# A helical minibinder against a Streptomycetaceae acyl carrier protein

The serine of the DSL motif, where acyl carrier proteins carry their phosphopantetheine arm, marks one end of this site. From it runs a helix bearing both hydrophobic side chains and glutamates, followed by a loop. The target is an acyl carrier protein from Streptomycetaceae, and the binder is a 74-residue miniprotein that meets it with helices 1 and 3.

Target sequence: MSDVYDHLVSLLSSEFGADTETIRPDATLTELGLDSLAVAELLVALEERWGVALDDSVNGHDLTVAGVTELMAGHRADS

Starting binder: SPERPFMAKVNLFIMVAKENLGEEGFNGFLAFIAEVIEEYGKTREAIRIMLPQLREFIYAERARRRAEQGGANQ

A model of the two together, with the target as the first chain:
């Protein structure tokens, strides 16, 4: 489990109210209980904290925890 | 272009507003973001102003819908 994944789990549980036991790579953000406003808040927080670049292709609907982790890892891999 | 990351976030906010607000609330939010862009430009600061206000618009709409449901028993 990567440092990026651990940070995301902490953010989802502490700030977005997700139950840690339900957070899995294949879970969608919707399955974790995030509505569309919460998804938007998460994506902006990811940009603010980790510099994740959002573009028009990221809509948030079917994003899984793994998908979000990939967005975060892509930014870190740019080094 | 340097404006694309800004517009991606604004488009996301507009989609969320459309999903959660009635027509009057949605038009009010659009007018609000136009004002923020005019005042602050297409900047990170503008985004930091828009998102909390989107939340306030949505929560106000949710409260209004709950009050209307309670008042519909007249």
């Amino acid at each position: 489990m990567s440092d990026v994944y651990d940070h995301l789990v902490s953010l989802l549980s502490s700030e977005f109210g997700a139950d840690t036991e339900t957070i899995r790579p294949d879970a969608t953000l919707t399955e974790l209980g995030l509505d569309s406003l919460a998804v938007a808040e998460l994506l902006v927080a990811l940009e603010e904290r980790w510099g994740v670049a959002l573009d028009d292709s990221v809509n948030g609907h079917d994003l899984t925890v793994a998908g979000v982790t990939e967005l975060m890892a892509g930014h870190r891999a740019d080094s | 272009s340097p404006e694309r990351p800004f517009m991606a976030k604004v488009n996301l906010f507009i989609m969320v507003a459309k999903e959660n607000l009635g027509e009057e609330g949605f038009n009010g939010f659009l007018a609000f973001i136009a004002e923020v862009i005019e005042e602050y430009g297409k900047t990170r600061e503008a985004i930091r102003i828009m998102l909390p206000q989107l939340r306030e618009f949505i929560y106000a709409e949710r409260a209004r819908r709950r009050a209307e449901q309670g008042g519909a028993n007249q």

All structures here are computed, and each verdict reflects a prediction about the interface, with no affinity measured. Mutations are always in the binder, and each candidate is made from the current lead and compared with it.

## Helix 1 and the target's loop

The first candidate combines A to V at position 8, K to M at 9 and E to L at 19, and is predicted to be advantageous. V8 keeps the alanine's contacts with target L54 and D55. M9 gives up a salt bridge to target E47 but adds packing on V44 and L54, while L19 loses a hydrogen bond to target S36. Binder R44 now pairs with E47, and binder M15 reaches target N59. Extra hydrophobic packing may explain the gain. This becomes the current lead.

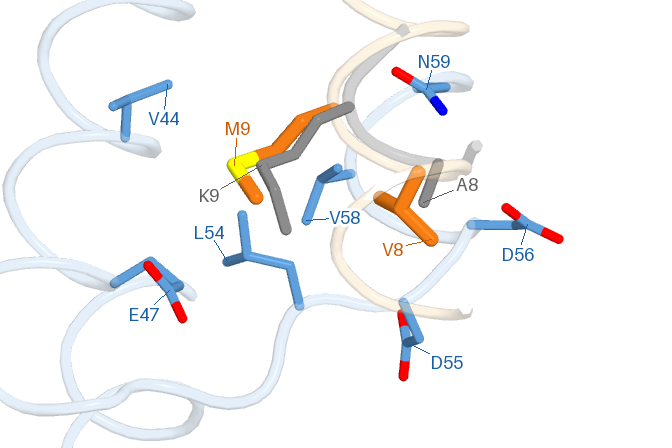
A to V at 8 and K to M at 9, with old side chains gray, new ones orange, and target residues including V44, E47 and L54 blue. In every panel, a dashed line is a polar contact in that particular model; the text counts only contacts that most of the models share.

Next come V to Y at position 8, M to L at 9, L to F at 12 and R to N at 62, together predicted to be advantageous. Y8 adds packing on target L43 and V58, and hydrogen bonds to the backbone of V58 and G60. F12 extends from target A40 and L43 to V39 and G60, and L9 trades target E47 for L43. Binder P5 picks up E47, while M15 leaves target N59 and position 62 loses its salt bridge to target D35. The rings plausibly fill the space between the target's helix and loop, though no mutation is tested alone. All four pass into the current lead.

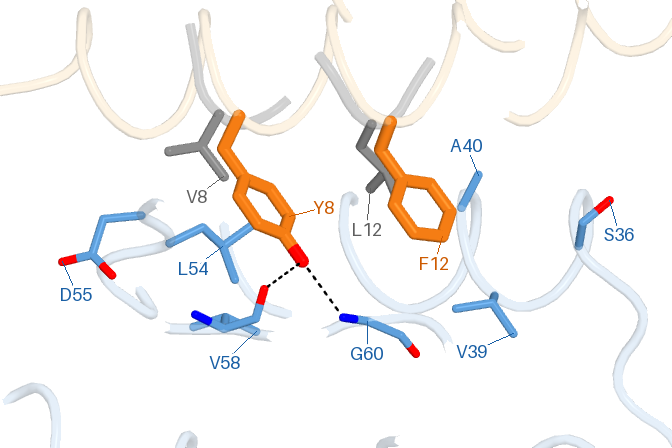
V to Y at 8 and L to F at 12, near target V39, A40, V58 and G60.

P to G at position 5, V to I at 16 and L to R at 51 are predicted to be severely damaging, and the lead stands. No reliable complex emerges. In the lead, L51 lies on target E41 and V44, and V16 on S36 and L37. Arginine may be hard to bury there despite the nearby glutamate.

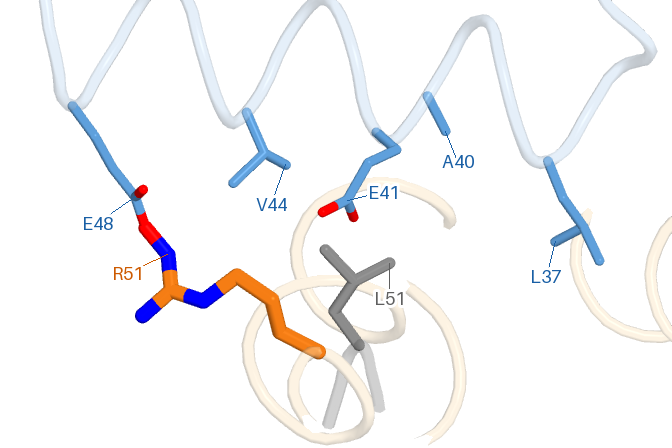
L to R at 51, near target E41, V44 and E48.

A candidate with P to R at position 5, Y to M at 8 and I to V at 58 is predicted to be highly damaging. M8 touches only target L54 and D55 and has no hydroxyl for the loop's backbone. R5 shifts from target E47 to A53, V58 falls short of target L37, and binder F12 loses target G60.

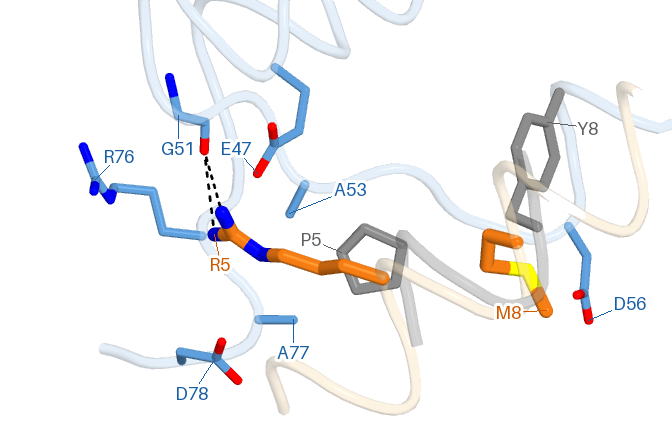
Y to M at 8 and P to R at 5, with target E47, A53 and D56.

Y to W at position 8, with V to I at 16 and L to F at 51, is predicted to be very damaging. The binder's placement is uncertain. Each side chain grows at an existing contact, so crowding is possible, and tryptophan lacks the tyrosine hydroxyl.

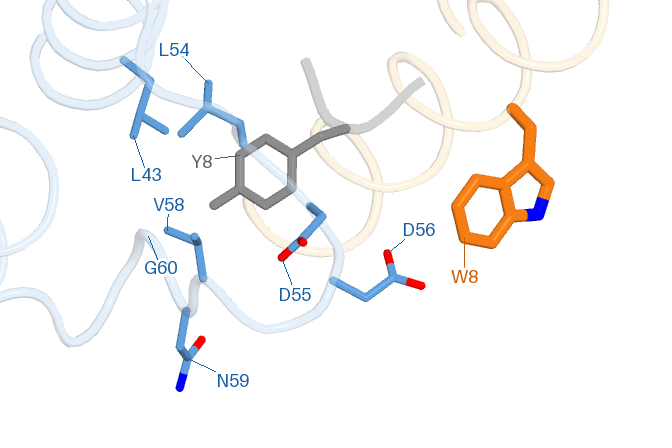
Y to W at 8, overlaid on the lead's pose beside target L43, V58 and G60.

## The hydrophobic face of the target's helix

Combining P to H at position 5, F to D at 12 and L to Y at 51 is predicted to be strongly damaging. There is no dependable pose to inspect, but aspartate would put a charge against target V39, A40 and L43, where the lead has a nonpolar ring.

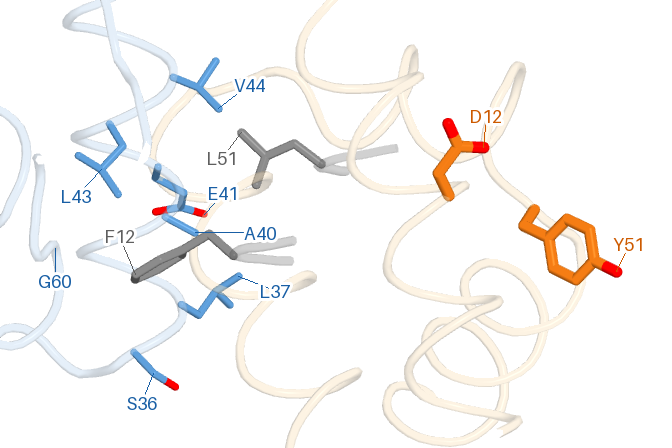
F to D at 12 and L to Y at 51, overlaid on the lead's pose near target A40, L43 and V44.

F to L at position 12, L to I at 51 and R to M at 55 are together predicted to be severely damaging. L12 no longer reaches target V39 or G60. M55 still lies on target L37 but cannot form the salt bridge to E41. I51 keeps its contacts and adds target A40, so the other two mutations are the likelier causes.

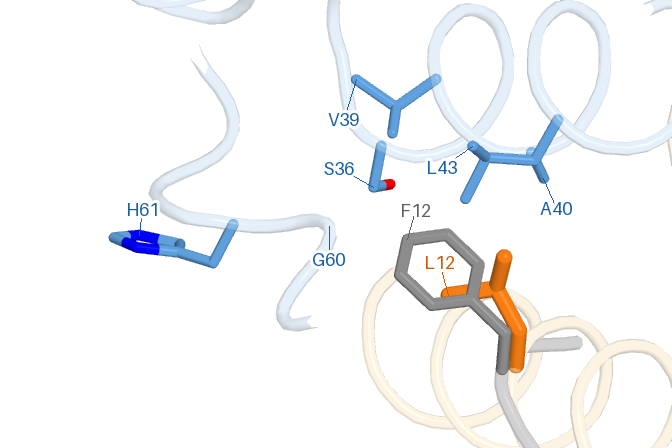
F to L at 12, with target V39, A40, L43 and G60.

With L to K at position 9, F to L at 12 and N to R at 62, the result is predicted to be damaging. K9 and R62 regain salt bridges to target E47 and D35, and binder Y59 packs on target L37. However, positions 8, 9 and 12 all leave target L43, Y8 loses its hydrogen bond to target G60, and P5 leaves E47. The ion pairs apparently do not repay the lost packing.

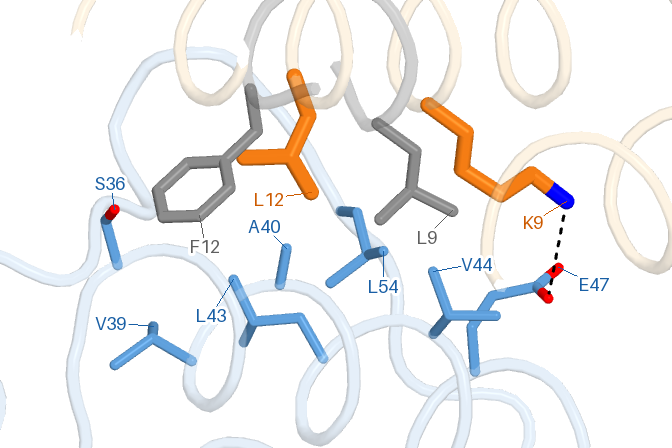
F to L at 12 and L to K at 9, near target A40, L43 and E47.

## The acidic rim and the loop

R to V at position 4, R to N at 44 and R to Y at 48 are predicted to be highly damaging. The model finds no convincing arrangement. These arginines meet target D55, E47 and E48 respectively in the lead, the latter two through salt bridges, so lost charge complementarity is a reasonable explanation.

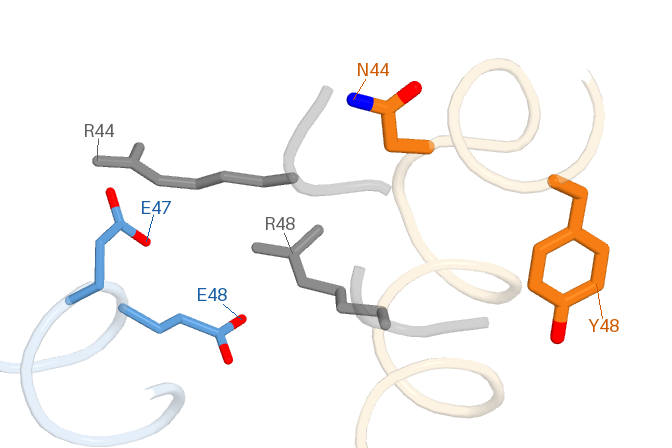
R to N at 44 and R to Y at 48, overlaid on the lead's pose by target E47 and E48.

The set of Y to A at position 8, F to L at 12 and R to Q at 44 is predicted to be very damaging, and leaves the docking unresolved. It removes both rings beside the target's loop and the charge that pairs with target E47.

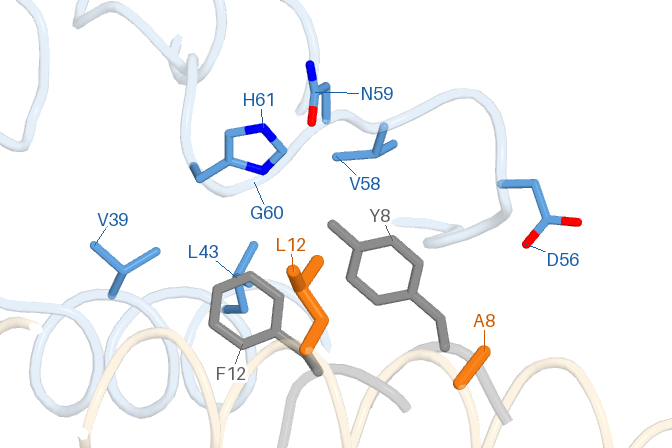
Y to A at 8 and F to L at 12, overlaid on the lead's pose near target L43, V58 and G60.

Another candidate carries Y to E at position 8, F to W at 12 and Y to N at 59, and is predicted to be strongly damaging. Its pose is unreliable. Glutamate could be repelled by target D55 and D56, and tryptophan may overfill the phenylalanine's place. The lead's Y59 only grazes target L37.

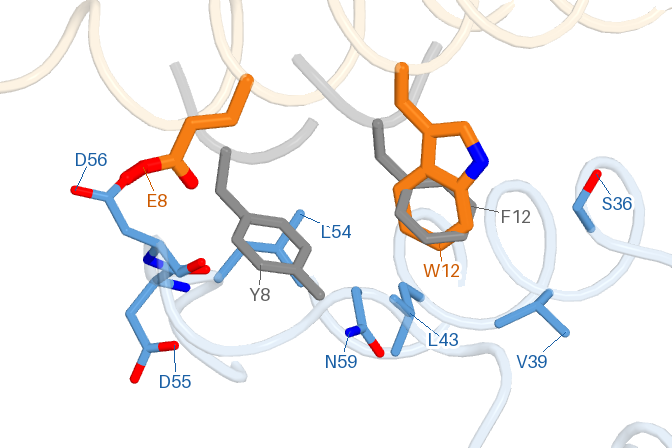
F to W at 12 and Y to E at 8, with target V39, L43, D55 and D56.

R to A at position 4, P to M at 5, R to Y at 44 and R to K at 48 are predicted to be severely damaging. M5 adds packing and a backbone hydrogen bond with target L54, and Y44 packs on target V44, E47 and E48, hydrogen bonding to E48. Yet A4 leaves target D55, and the salt bridges to E47 and E48 both disappear, even though lysine keeps the charge. The new contacts seem a poor exchange.

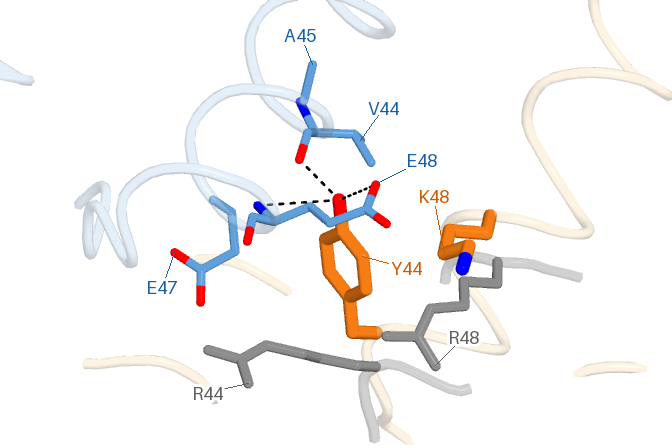
R to Y at 44 and R to K at 48, near target V44, E47 and E48.

Y to W at position 8, L to F at 51 and R to M at 55 are predicted to be highly damaging. As with the earlier pairing of W8 and F51, no trustworthy complex forms, this time with binder V16 intact. M55 also removes the partner of target E41.

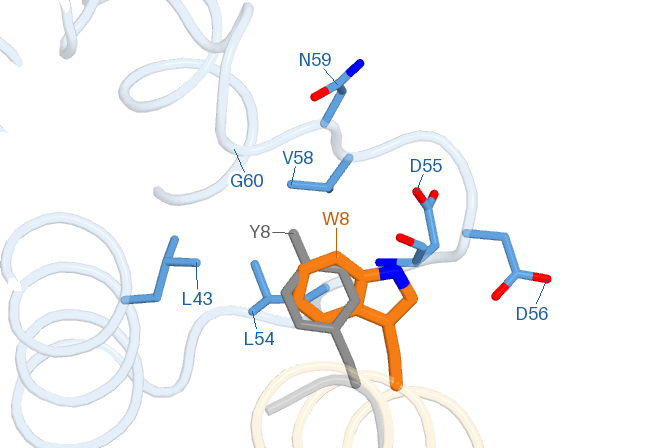
Y to W at 8, with target L43, L54, V58 and G60.

Taken together, P to R at position 5, Y to A at 8, L to K at 9 and I to V at 58 are predicted to be very damaging. The binding mode is undetermined. The mutations probably thin the packing around target L43 and L54 and on target L37.

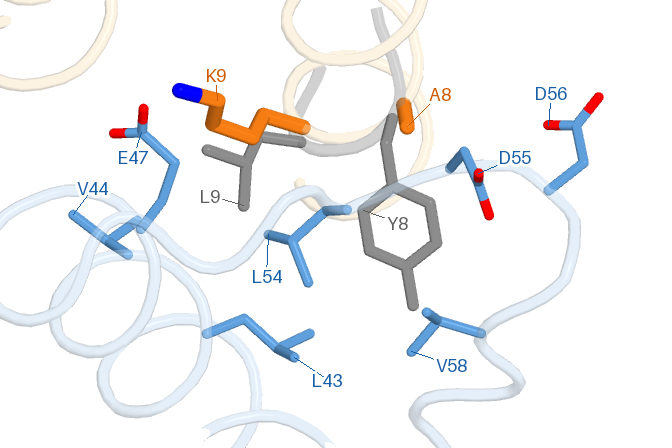
Y to A at 8 and L to K at 9, overlaid on the lead's pose near target L43, E47 and L54.

## Helix 3 and the start of helix 1

L to F at position 9, R to I at 44, R to N at 55 and Y to E at 59 are predicted to be strongly damaging. No credible pose results. Target E47 and E41 lose their arginine partners, and phenylalanine may not fit where leucine meets target L43, V44 and L54.

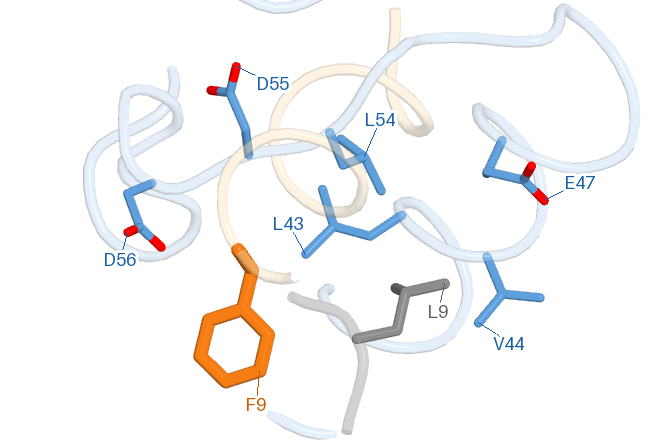
L to F at 9, overlaid on the lead's pose among target L43, V44 and L54.

For L to Q at position 19, L to F at 51, L to H at 54 and R to H at 55, the effect is predicted to be severely damaging. The model cannot place the binder with confidence. Binder L54 and R55 cover target L37 in the lead, and polar histidine rings probably suit that leucine less well.

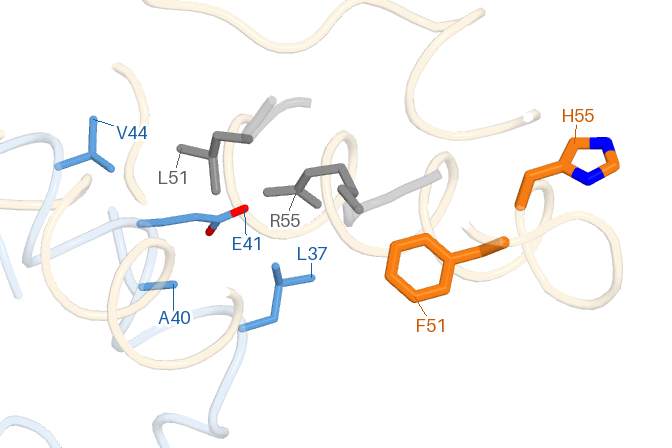
L to F at 51 and R to H at 55, overlaid on the lead's pose near target L37, E41 and V44.

F to Y at position 12, R to Y at 44, R to H at 55 and I to L at 58 are predicted to be highly damaging. Y12 and L58 keep their predecessors' contacts. Y44 and H55 hydrogen bond to target E48 and E41, but the salt bridges to E47 and E41 are gone, as is the contact of binder P5 with E47. Those losses may be responsible, as may a partly buried hydroxyl at 12.

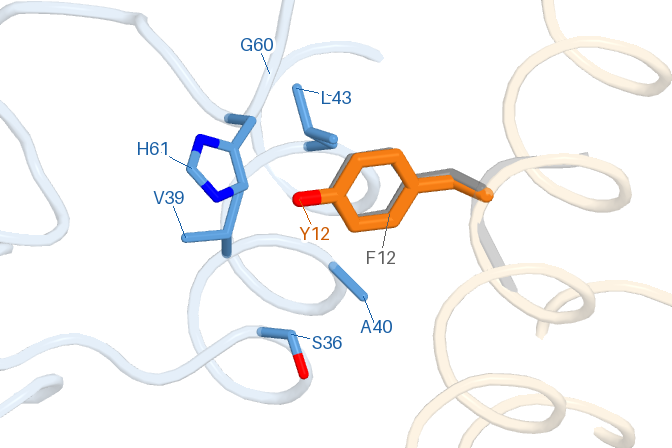
F to Y at 12, with target V39, A40, L43 and G60.

Mutating R to H at position 4, P to L at 5 and Y to G at 8 is predicted to be very damaging. H4 and G8 merely brush target L54, L5 moves from target E47 to A53, and binder L9 slides from target V44 to E47. Glycine gives up the tyrosine's hold on the loop and may also weaken helix 1.

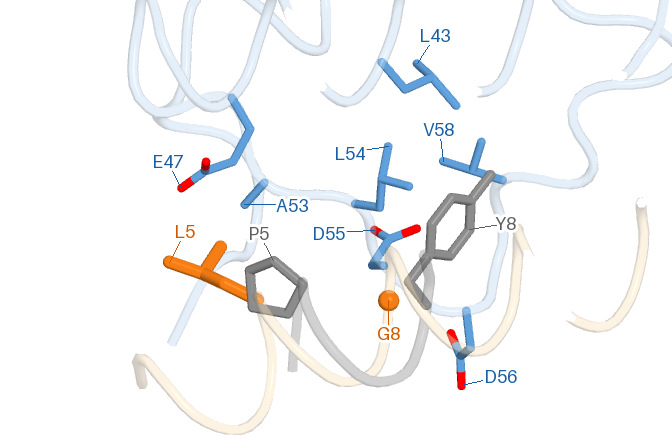
Y to G at 8 and P to L at 5, near target L43, A53 and L54.

R to M at position 4, Y to M at 8 and R to Y at 44 are predicted to be strongly damaging. The pose is again in doubt, plausibly because the loop's hydrogen bonds and the charges facing target D55 and E47 go together.

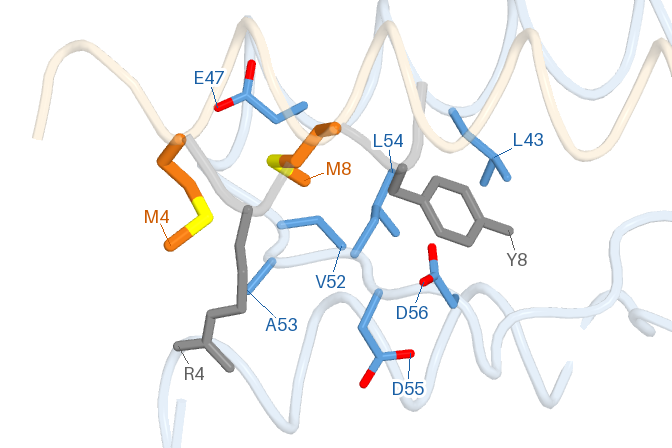
Y to M at 8 and R to M at 4, with target L43, L54 and D55.

## What the site favors

The best design is the second candidate, which differs from the start by Y8, L9, F12, L19 and N62 and has a confidently predicted interface.

Final binder: SPERPFMYLVNFFIMVAKLNLGEEGFNGFLAFIAEVIEEYGKTREAIRIMLPQLREFIYAENARRRAEQGGANQ

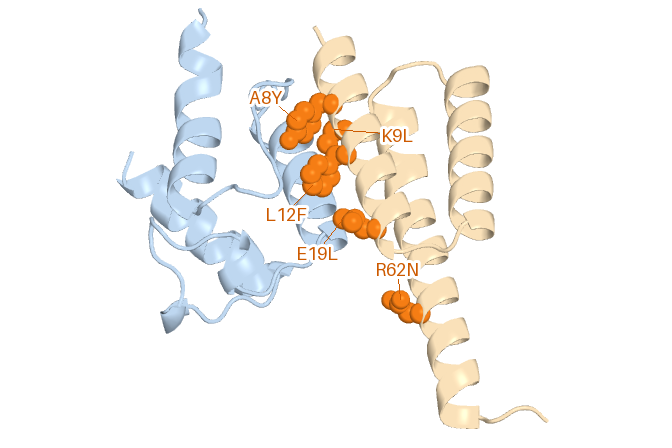
The final complex, target pale blue and binder pale orange, with side chains that differ from the start as orange spheres.

The predictions favor a hydrophobic center edged with arginines, although mutations always come in groups, so individual preferences are inferred. On binder helix 1, they favor tyrosine at 8 to reach the backbone of target V58 and G60, with leucine at 9 and phenylalanine at 12 enclosing target L43. Binder F13, I47 and L51 cover target V44, binder V16, L54 and I58 cover target L37, and binder N20 hydrogen bonds to target S36. At the rim, binder R44, R48 and R55 pair with target E47, E48 and E41, and binder R4 rests on target D55. A salt bridge from position 62 appears dispensable.

The predictions argue against shrinking, enlarging or charging the rings at 8 and 12, replacing the leucine at 51, and trading the rim's salt bridges for neutral contacts.